The surface this binder covers is a largely hydrophobic stretch of neighboring helices, bordered by loops with a few charged side chains. It belongs to an SLH domain-containing protein from Bacillus cereus, and the binder is a nanobody. Every structure and effect on binding here is a computer prediction, plausible perhaps, but not measured.

Target sequence: MGDEHGNFRPKATLTRTEMAQVLTNAFDLQAKGSHTFNDVSANSWAKNAISAIQTNGITAGIGDNKFGPSMKVKREQYAQFLYKAILHDMEQGQQ

Starting nanobody: QVQLQESGGGLVQAGGSLRLSCAASGNISSLKAIGWYRQAPGKEREFVAAIILISLTYYADSVKGRFTISRDNAKNTVYLQMNSLKPEDTAVYYCASLSKGYWGQGTQVTVSS

Computed backbone of the complex, before any changes:
Amino acid sequence: MGDEHGNFRPKATLTRTEMAQVLTNAFDLQAKGSHTFNDVSANSWAKNAISAIQTNGITAGIGDNKFGPSMKVKREQYAQFLYKAILHDMEQGQQ
Amino acid sequence: QVQLQESGGGLVQAGGSLRLSCAASGNISSLKAIGWYRQAPGKEREFVAAIILISLTYYADSVKGRFTISRDNAKNTVYLQMNSLKPEDTAVYYCASLSKGYWGQGTQVTVSS
Repeated sequence: MGDEHGNFRPKATLTRTEMAQVLTNAFDLQAKGSHTFNDVSANSWAKNAISAIQTNGITAGIGDNKFGPSMKVKREQYAQFLYKAILHDMEQGQQ
Repeated sequence: QVQLQESGGGLVQAGGSLRLSCAASGNISSLKAIGWYRQAPGKEREFVAAIILISLTYYADSVKGRFTISRDNAKNTVYLQMNSLKPEDTAVYYCASLSKGYWGQGTQVTVSS
């Protein structure tokens, strides 16, 4: 039984790393430098996306200089990620 | 080089419903984040709803539970279903590509008490 509207599905929830890639791609984010998280491997396939969302102010991580790359994105975190990405996009249009 | 055109606005009584459409002249699937904004007279333009890729949606608190954004890439169109309309929803509604800066011309929604 599929979700006709494509809403959030708890069992199909993205990881935070996957969310970083989705937002970076959808909003054409460009990293302004390297990320500073201590729990993201230098060889991470999403290193550039994680850098992009941090350096554009989309996330400050989960505390203690950690990003939580394998953590699942909860509904509240989806809202915060999307809000910050939308706010960032609006600010770019004003400059 | 994508042009966006809104339609579906009009006059409706409070409690009623309207469905807005945003048709693209180019391939709307290349626009990965599309949103609706609105502007009432004398007020700043405010965010209403966005759809990211196929299915990630986000809504302003003032419309959550009443409005639904969706997209149909085969029809090159994004929709905003507006239910339980209130007079404070009266505004010109704009469809826009987030990140790319393409905007439609706007469609007027007027909700009478």

Numbering runs sequentially along each chain, without an antibody scheme. The starting design is the first running best.

Swapping the binder's lysine 100 to tyrosine is predicted to diminish binding. Lys100, in CDR3, forms a salt bridge with Asp28 in a target loop, and a neutral tyrosine cannot supply that charge pairing. This is a likely cost, although the variant has no reliable modelled position to confirm it.

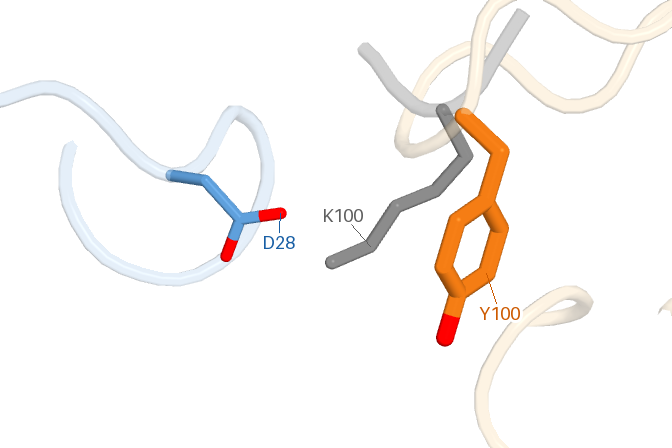
Lysine 100 to tyrosine near Asp28, overlaid on the earlier pose, with the old side chain gray, the new one orange and the target blue. Only one of the repeated predictions is pictured each time, with dashes for its possible hydrogen bonds; some don't hold up in repeat predictions, and the text doesn't count them.

Leucine 53 to glycine together with lysine 100 to arginine gives a poorer predicted binder. Glycine removes the CDR2 side chain that rests against the target's Val22, while arginine keeps the positive charge but changes its shape and reach. The complex is too uncertain to read, and either swap could be responsible.

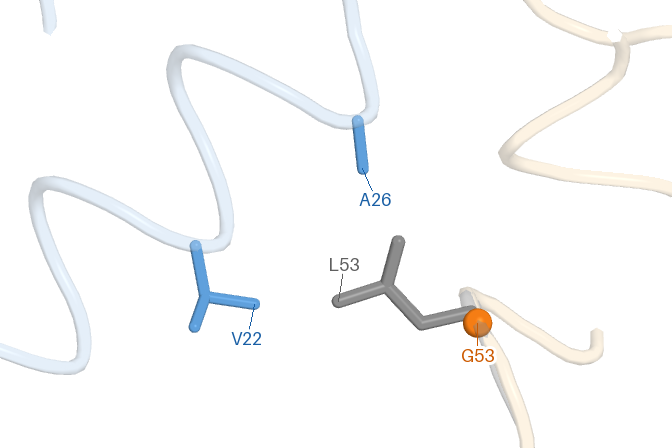
Leucine 53 to glycine, overlaid on the earlier pose beside target Val22 and Ala26.

The calculation disfavors leucine 56 to asparagine. This CDR2 leucine lies against the target's Met19 and Tyr78. No dependable arrangement emerges for the variant, but a polar amide would presumably give up its water here and get little in return.

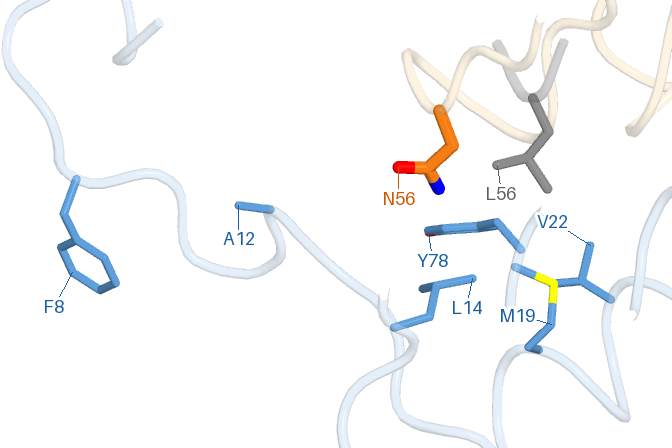
Leucine 56 to asparagine, with target residues including Met19, Val22 and Tyr78.

Serine 99 to asparagine is predicted to diminish binding. Ser99, in CDR3, touches the target's Phe27 and hydrogen bonds through its backbone to Asp89. A longer side chain may crowd that close approach, though the new geometry is unresolved.

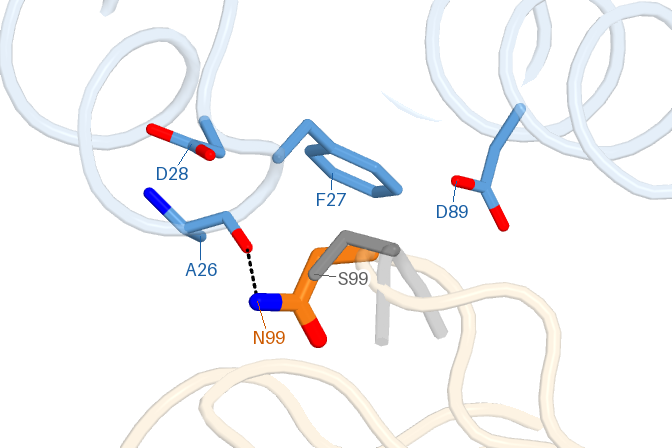
Serine 99 to asparagine near target Phe27, Asp28 and Asp89.

With tyrosine 58 to arginine, the nanobody is a poorer predicted binder. The CDR2 tyrosine lies along a target helix, meeting Ala79, Leu82, Tyr83 and Ile86. A flexible, charged chain is probably a poor substitute for a flat ring on this oily surface, and the variant cannot be placed with confidence.

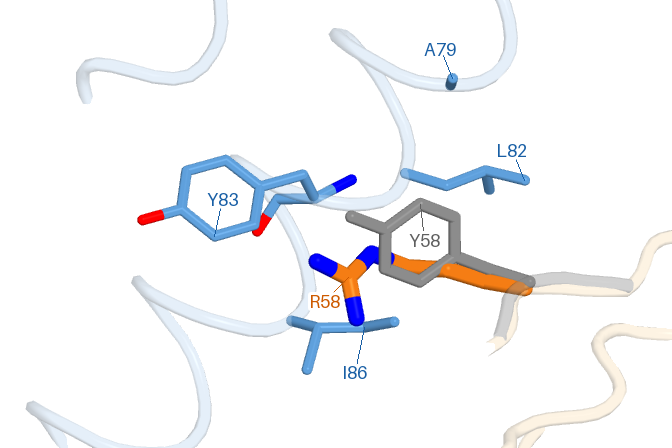
Tyrosine 58 to arginine, overlaid on the earlier pose beside target Ala79, Leu82, Tyr83 and Ile86.

Alanine 33 to isoleucine is disfavored by the calculation. Ala33, in CDR1, only grazes the target's Ala26 and Phe27, which can look like room to fill. With no trustworthy model of the variant, one can only suspect that the gap is too narrow for a branched side chain.

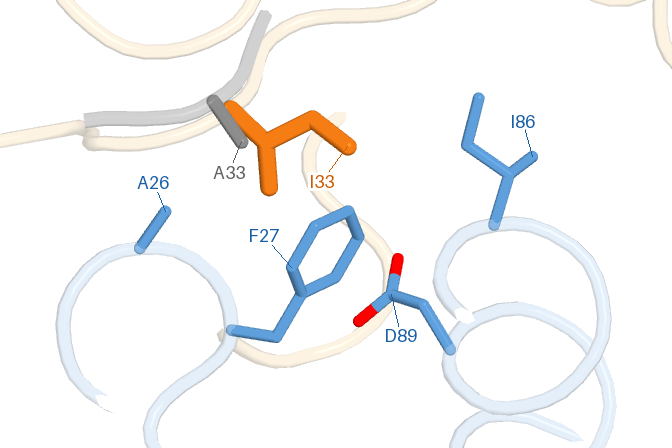
Alanine 33 to isoleucine near target Ala26 and Phe27.

Leucine 98 to methionine is predicted to boost binding. In CDR3, the leucine touches the target's Phe27 and Asp89, whereas methionine keeps Phe27 and trades the acidic neighbor for Ile86. Its flexible chain seems better able to settle between two hydrophobic partners. Elsewhere, the binder's framework Phe47 gains contact with target Met90, and its Ile52 loses contact with target Leu82. This variant becomes the running best.

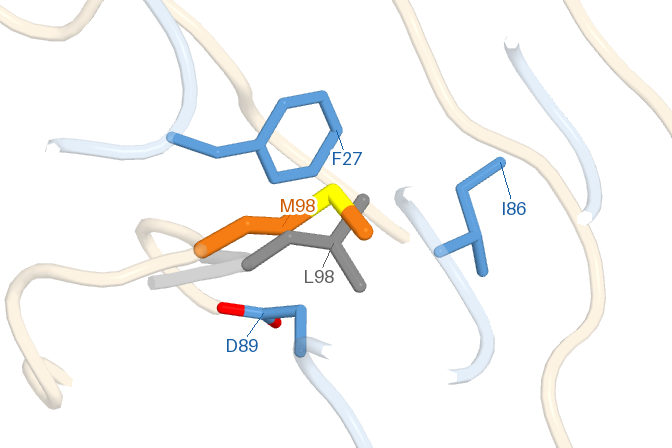
Leucine 98 to methionine among target Phe27, Ile86 and Asp89.

Pairing isoleucine 52 to tyrosine with leucine 53 to glutamine makes a much poorer predicted binder. These CDR2 residues cover the target's Phe27 and Val22, respectively. Added bulk at one or added polarity at the other could spoil the fit, but there is no credible structure to help separate them.

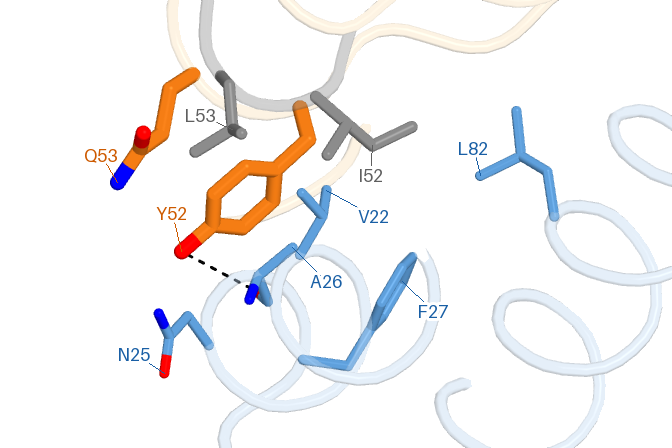
Isoleucine 52 to tyrosine and leucine 53 to glutamine near target Val22, Phe27 and Leu82.

The calculation strongly disfavors leucine 56 to proline. In the running best, this leucine leans on the target's Tyr78. Proline has less reach and constrains the backbone, so it may distort CDR2, though the variant's placement remains uncertain.

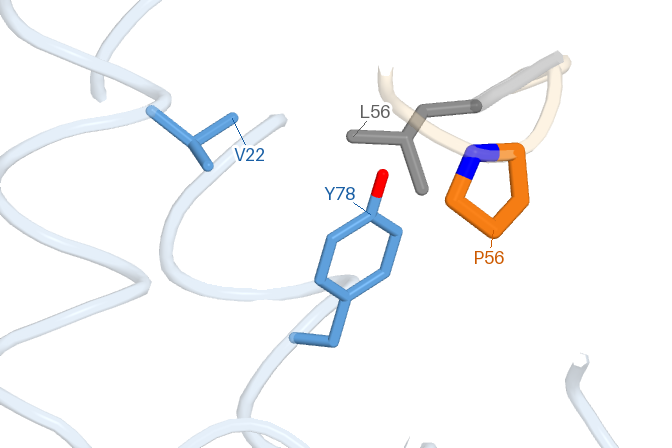
Leucine 56 to proline beside target Val22 and Tyr78.

Serine 99 to alanine yields a better predicted binder. By now the serine touches the target's Phe27 and Asp28 and hydrogen bonds to Asp28. Alanine keeps both neighbors and loses that bond, while the backbone bond to target Asp89 returns. Taken with the asparagine result, this suggests that a small side chain and a well-placed backbone matter more here than a polar group. Ala99 joins Met98 in the running best.

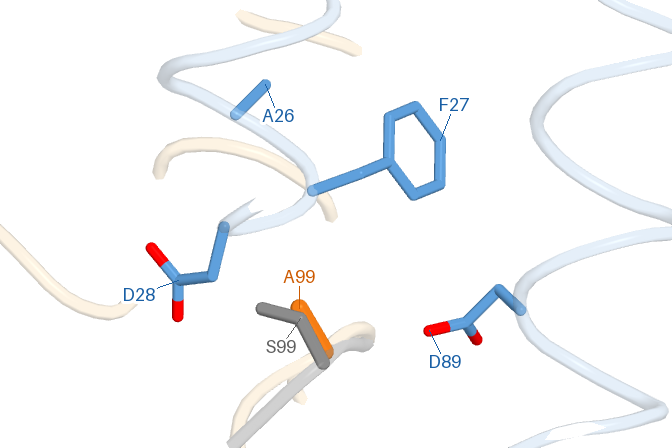
Serine 99 to alanine near target Phe27, Asp28 and Asp89.

Serine 55 to aspartate plus methionine 98 to tyrosine is predicted to diminish binding sharply. Position 55, in CDR2, goes from brushing the target's Tyr78 to brushing Pro10. Tyr98 keeps Phe27 and Ile86 and adds Asp89, but the binder's Lys100 loses its salt bridge and its Phe47 loses target Met90. The larger ring may shift the binder, although the new negative charge could also contribute.

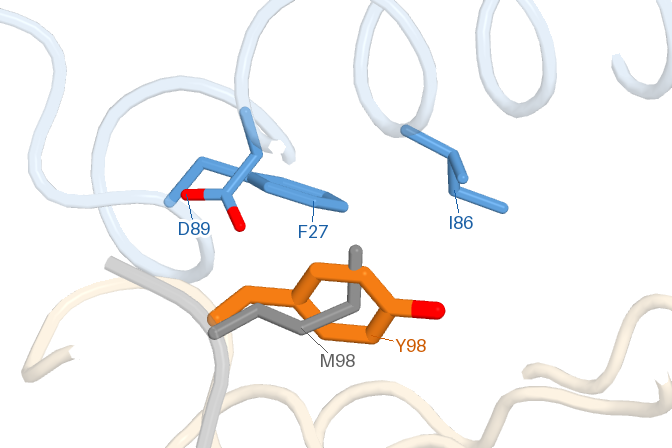
Methionine 98 to tyrosine among target Phe27, Ile86 and Asp89.

Isoleucine 52 to glutamate combined with leucine 53 to histidine is heavily disfavored by the calculation. The hydrophobic cover for the target's Phe27 and Val22 gives way to a charge and a polar ring, and no convincing complex results. As with the earlier pair, these two positions together appear to prefer nonpolar side chains.

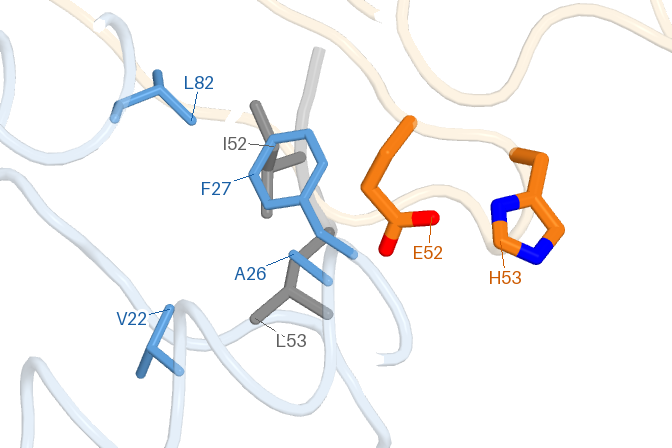
Isoleucine 52 to glutamate and leucine 53 to histidine near target Val22 and Phe27.

Leucine 56 to phenylalanine with threonine 57 to isoleucine leaves predicted binding about the same. Where leucine meets the target's Tyr78, the ring also reaches Leu14, Met19, Val22 and Leu82. Next door, Thr57's backbone hydrogen bond to Tyr78 disappears, and isoleucine merely skims Leu82. The gain and loss may cancel, and neither swap is carried forward.

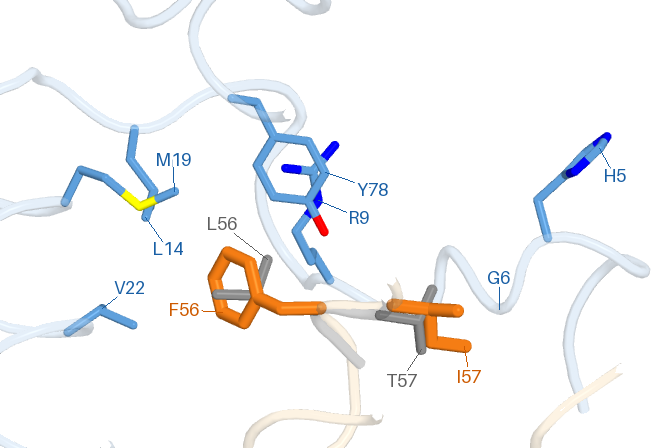
Leucine 56 to phenylalanine and threonine 57 to isoleucine near target Leu14, Met19, Val22 and Tyr78.

Changing tyrosine 58 to tryptophan produces a far poorer predicted binder. The tyrosine sits against the target's Leu82, Tyr83 and Ile86, and the tryptophan variant finds no well-defined seat. Since arginine also fares badly, the site probably depends on tyrosine's particular size and shape, and being aromatic is not enough.

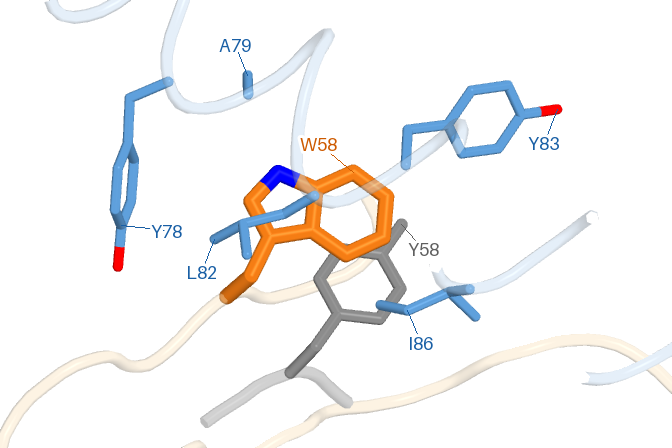
Tyrosine 58 to tryptophan beside target Leu82, Tyr83 and Ile86.

The calculation favors leucine 53 to methionine together with leucine 56 to methionine. Met53 keeps the target's Val22, and Met56 extends from Tyr78 to Met19 and Val22. Flexible nonpolar chains plausibly follow this surface more closely, offsetting a lost hydrogen bond between the binder's Lys32 and target Asn25. Neither swap is tested alone, so they share the credit, and both enter the running best.

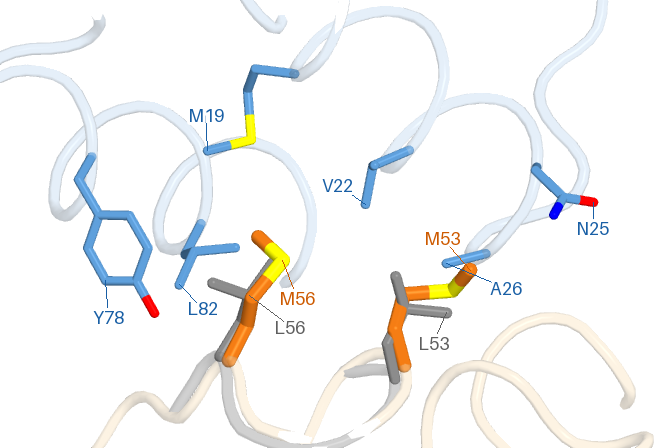
Leucines 53 and 56 to methionine near target Met19, Val22 and Tyr78.

Predicted binding is greatly diminished by alanine 33 to valine with threonine 57 to serine. Valine touches the target's Ala26 and Phe27, as alanine now does, while Ser57 loses the backbone bond to Tyr78 and only glances off Phe8 and Leu82. The binder regains Lys32's bond to Asn25, and its Met53 and Tyr59 reach target Ala26 and Gly6. However, its Met56, Met98 and Ala99 lose target Met19, Phe27 and Asp28, respectively. Crowding at position 33 would fit the isoleucine result, but the serine may matter as much.

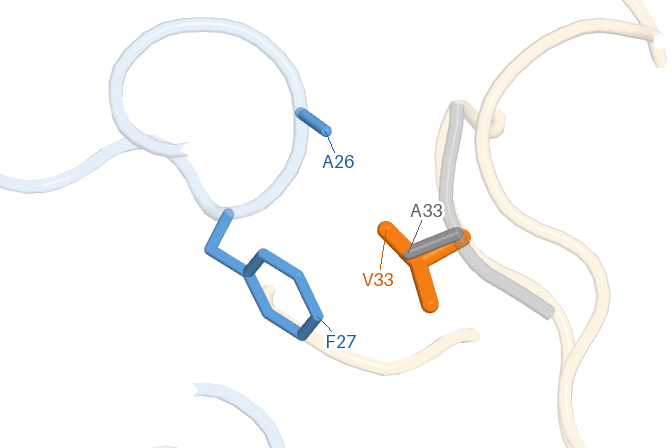
Alanine 33 to valine against target Ala26 and Phe27.

The best design overall carries Met53, Met56, Met98 and Ala99. It is a far better predicted binder than the start, though its modelled interface is only moderately certain.

Its sequence is: QVQLQESGGGLVQAGGSLRLSCAASGNISSLKAIGWYRQAPGKEREFVAAIIMISMTYYADSVKGRFTISRDNAKNTVYLQMNSLKPEDTAVYYCASMAKGYWGQGTQVTVSS

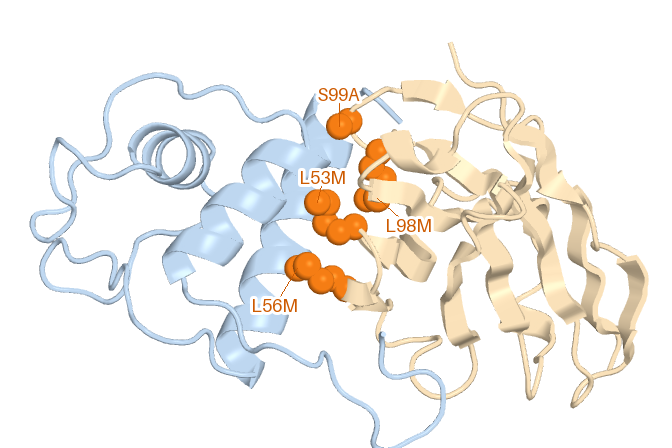
The final complex, with the target pale blue, the binder pale orange and side chains that differ from the start as orange spheres.

For this target, the predictions favor closely fitted nonpolar side chains. The target's Phe27 is central, surrounded by the binder's Ala33, Ile52, Met98 and Ala99. Flexible methionine suits position 98 and, as a pair, positions 53 and 56 over the target's Met19, Val22 and Tyr78. The binder's Tyr58 covers the helix from Ala79 to Ile86, with framework Tyr37 and Phe47 meeting target Met90. The polar links to preserve appear to be Lys100's salt bridge to Asp28 and the backbone bonds from Thr57 to Tyr78 and from Ala99 to Asp89.

The calculations argue against enlarging positions 33 and 99, introducing polar groups across 52 and 53, putting asparagine or proline at 56, using arginine or tryptophan at 58, and replacing Lys100 with tyrosine. Extra contacts in one place are no guarantee of better predicted binding when others are lost along the way.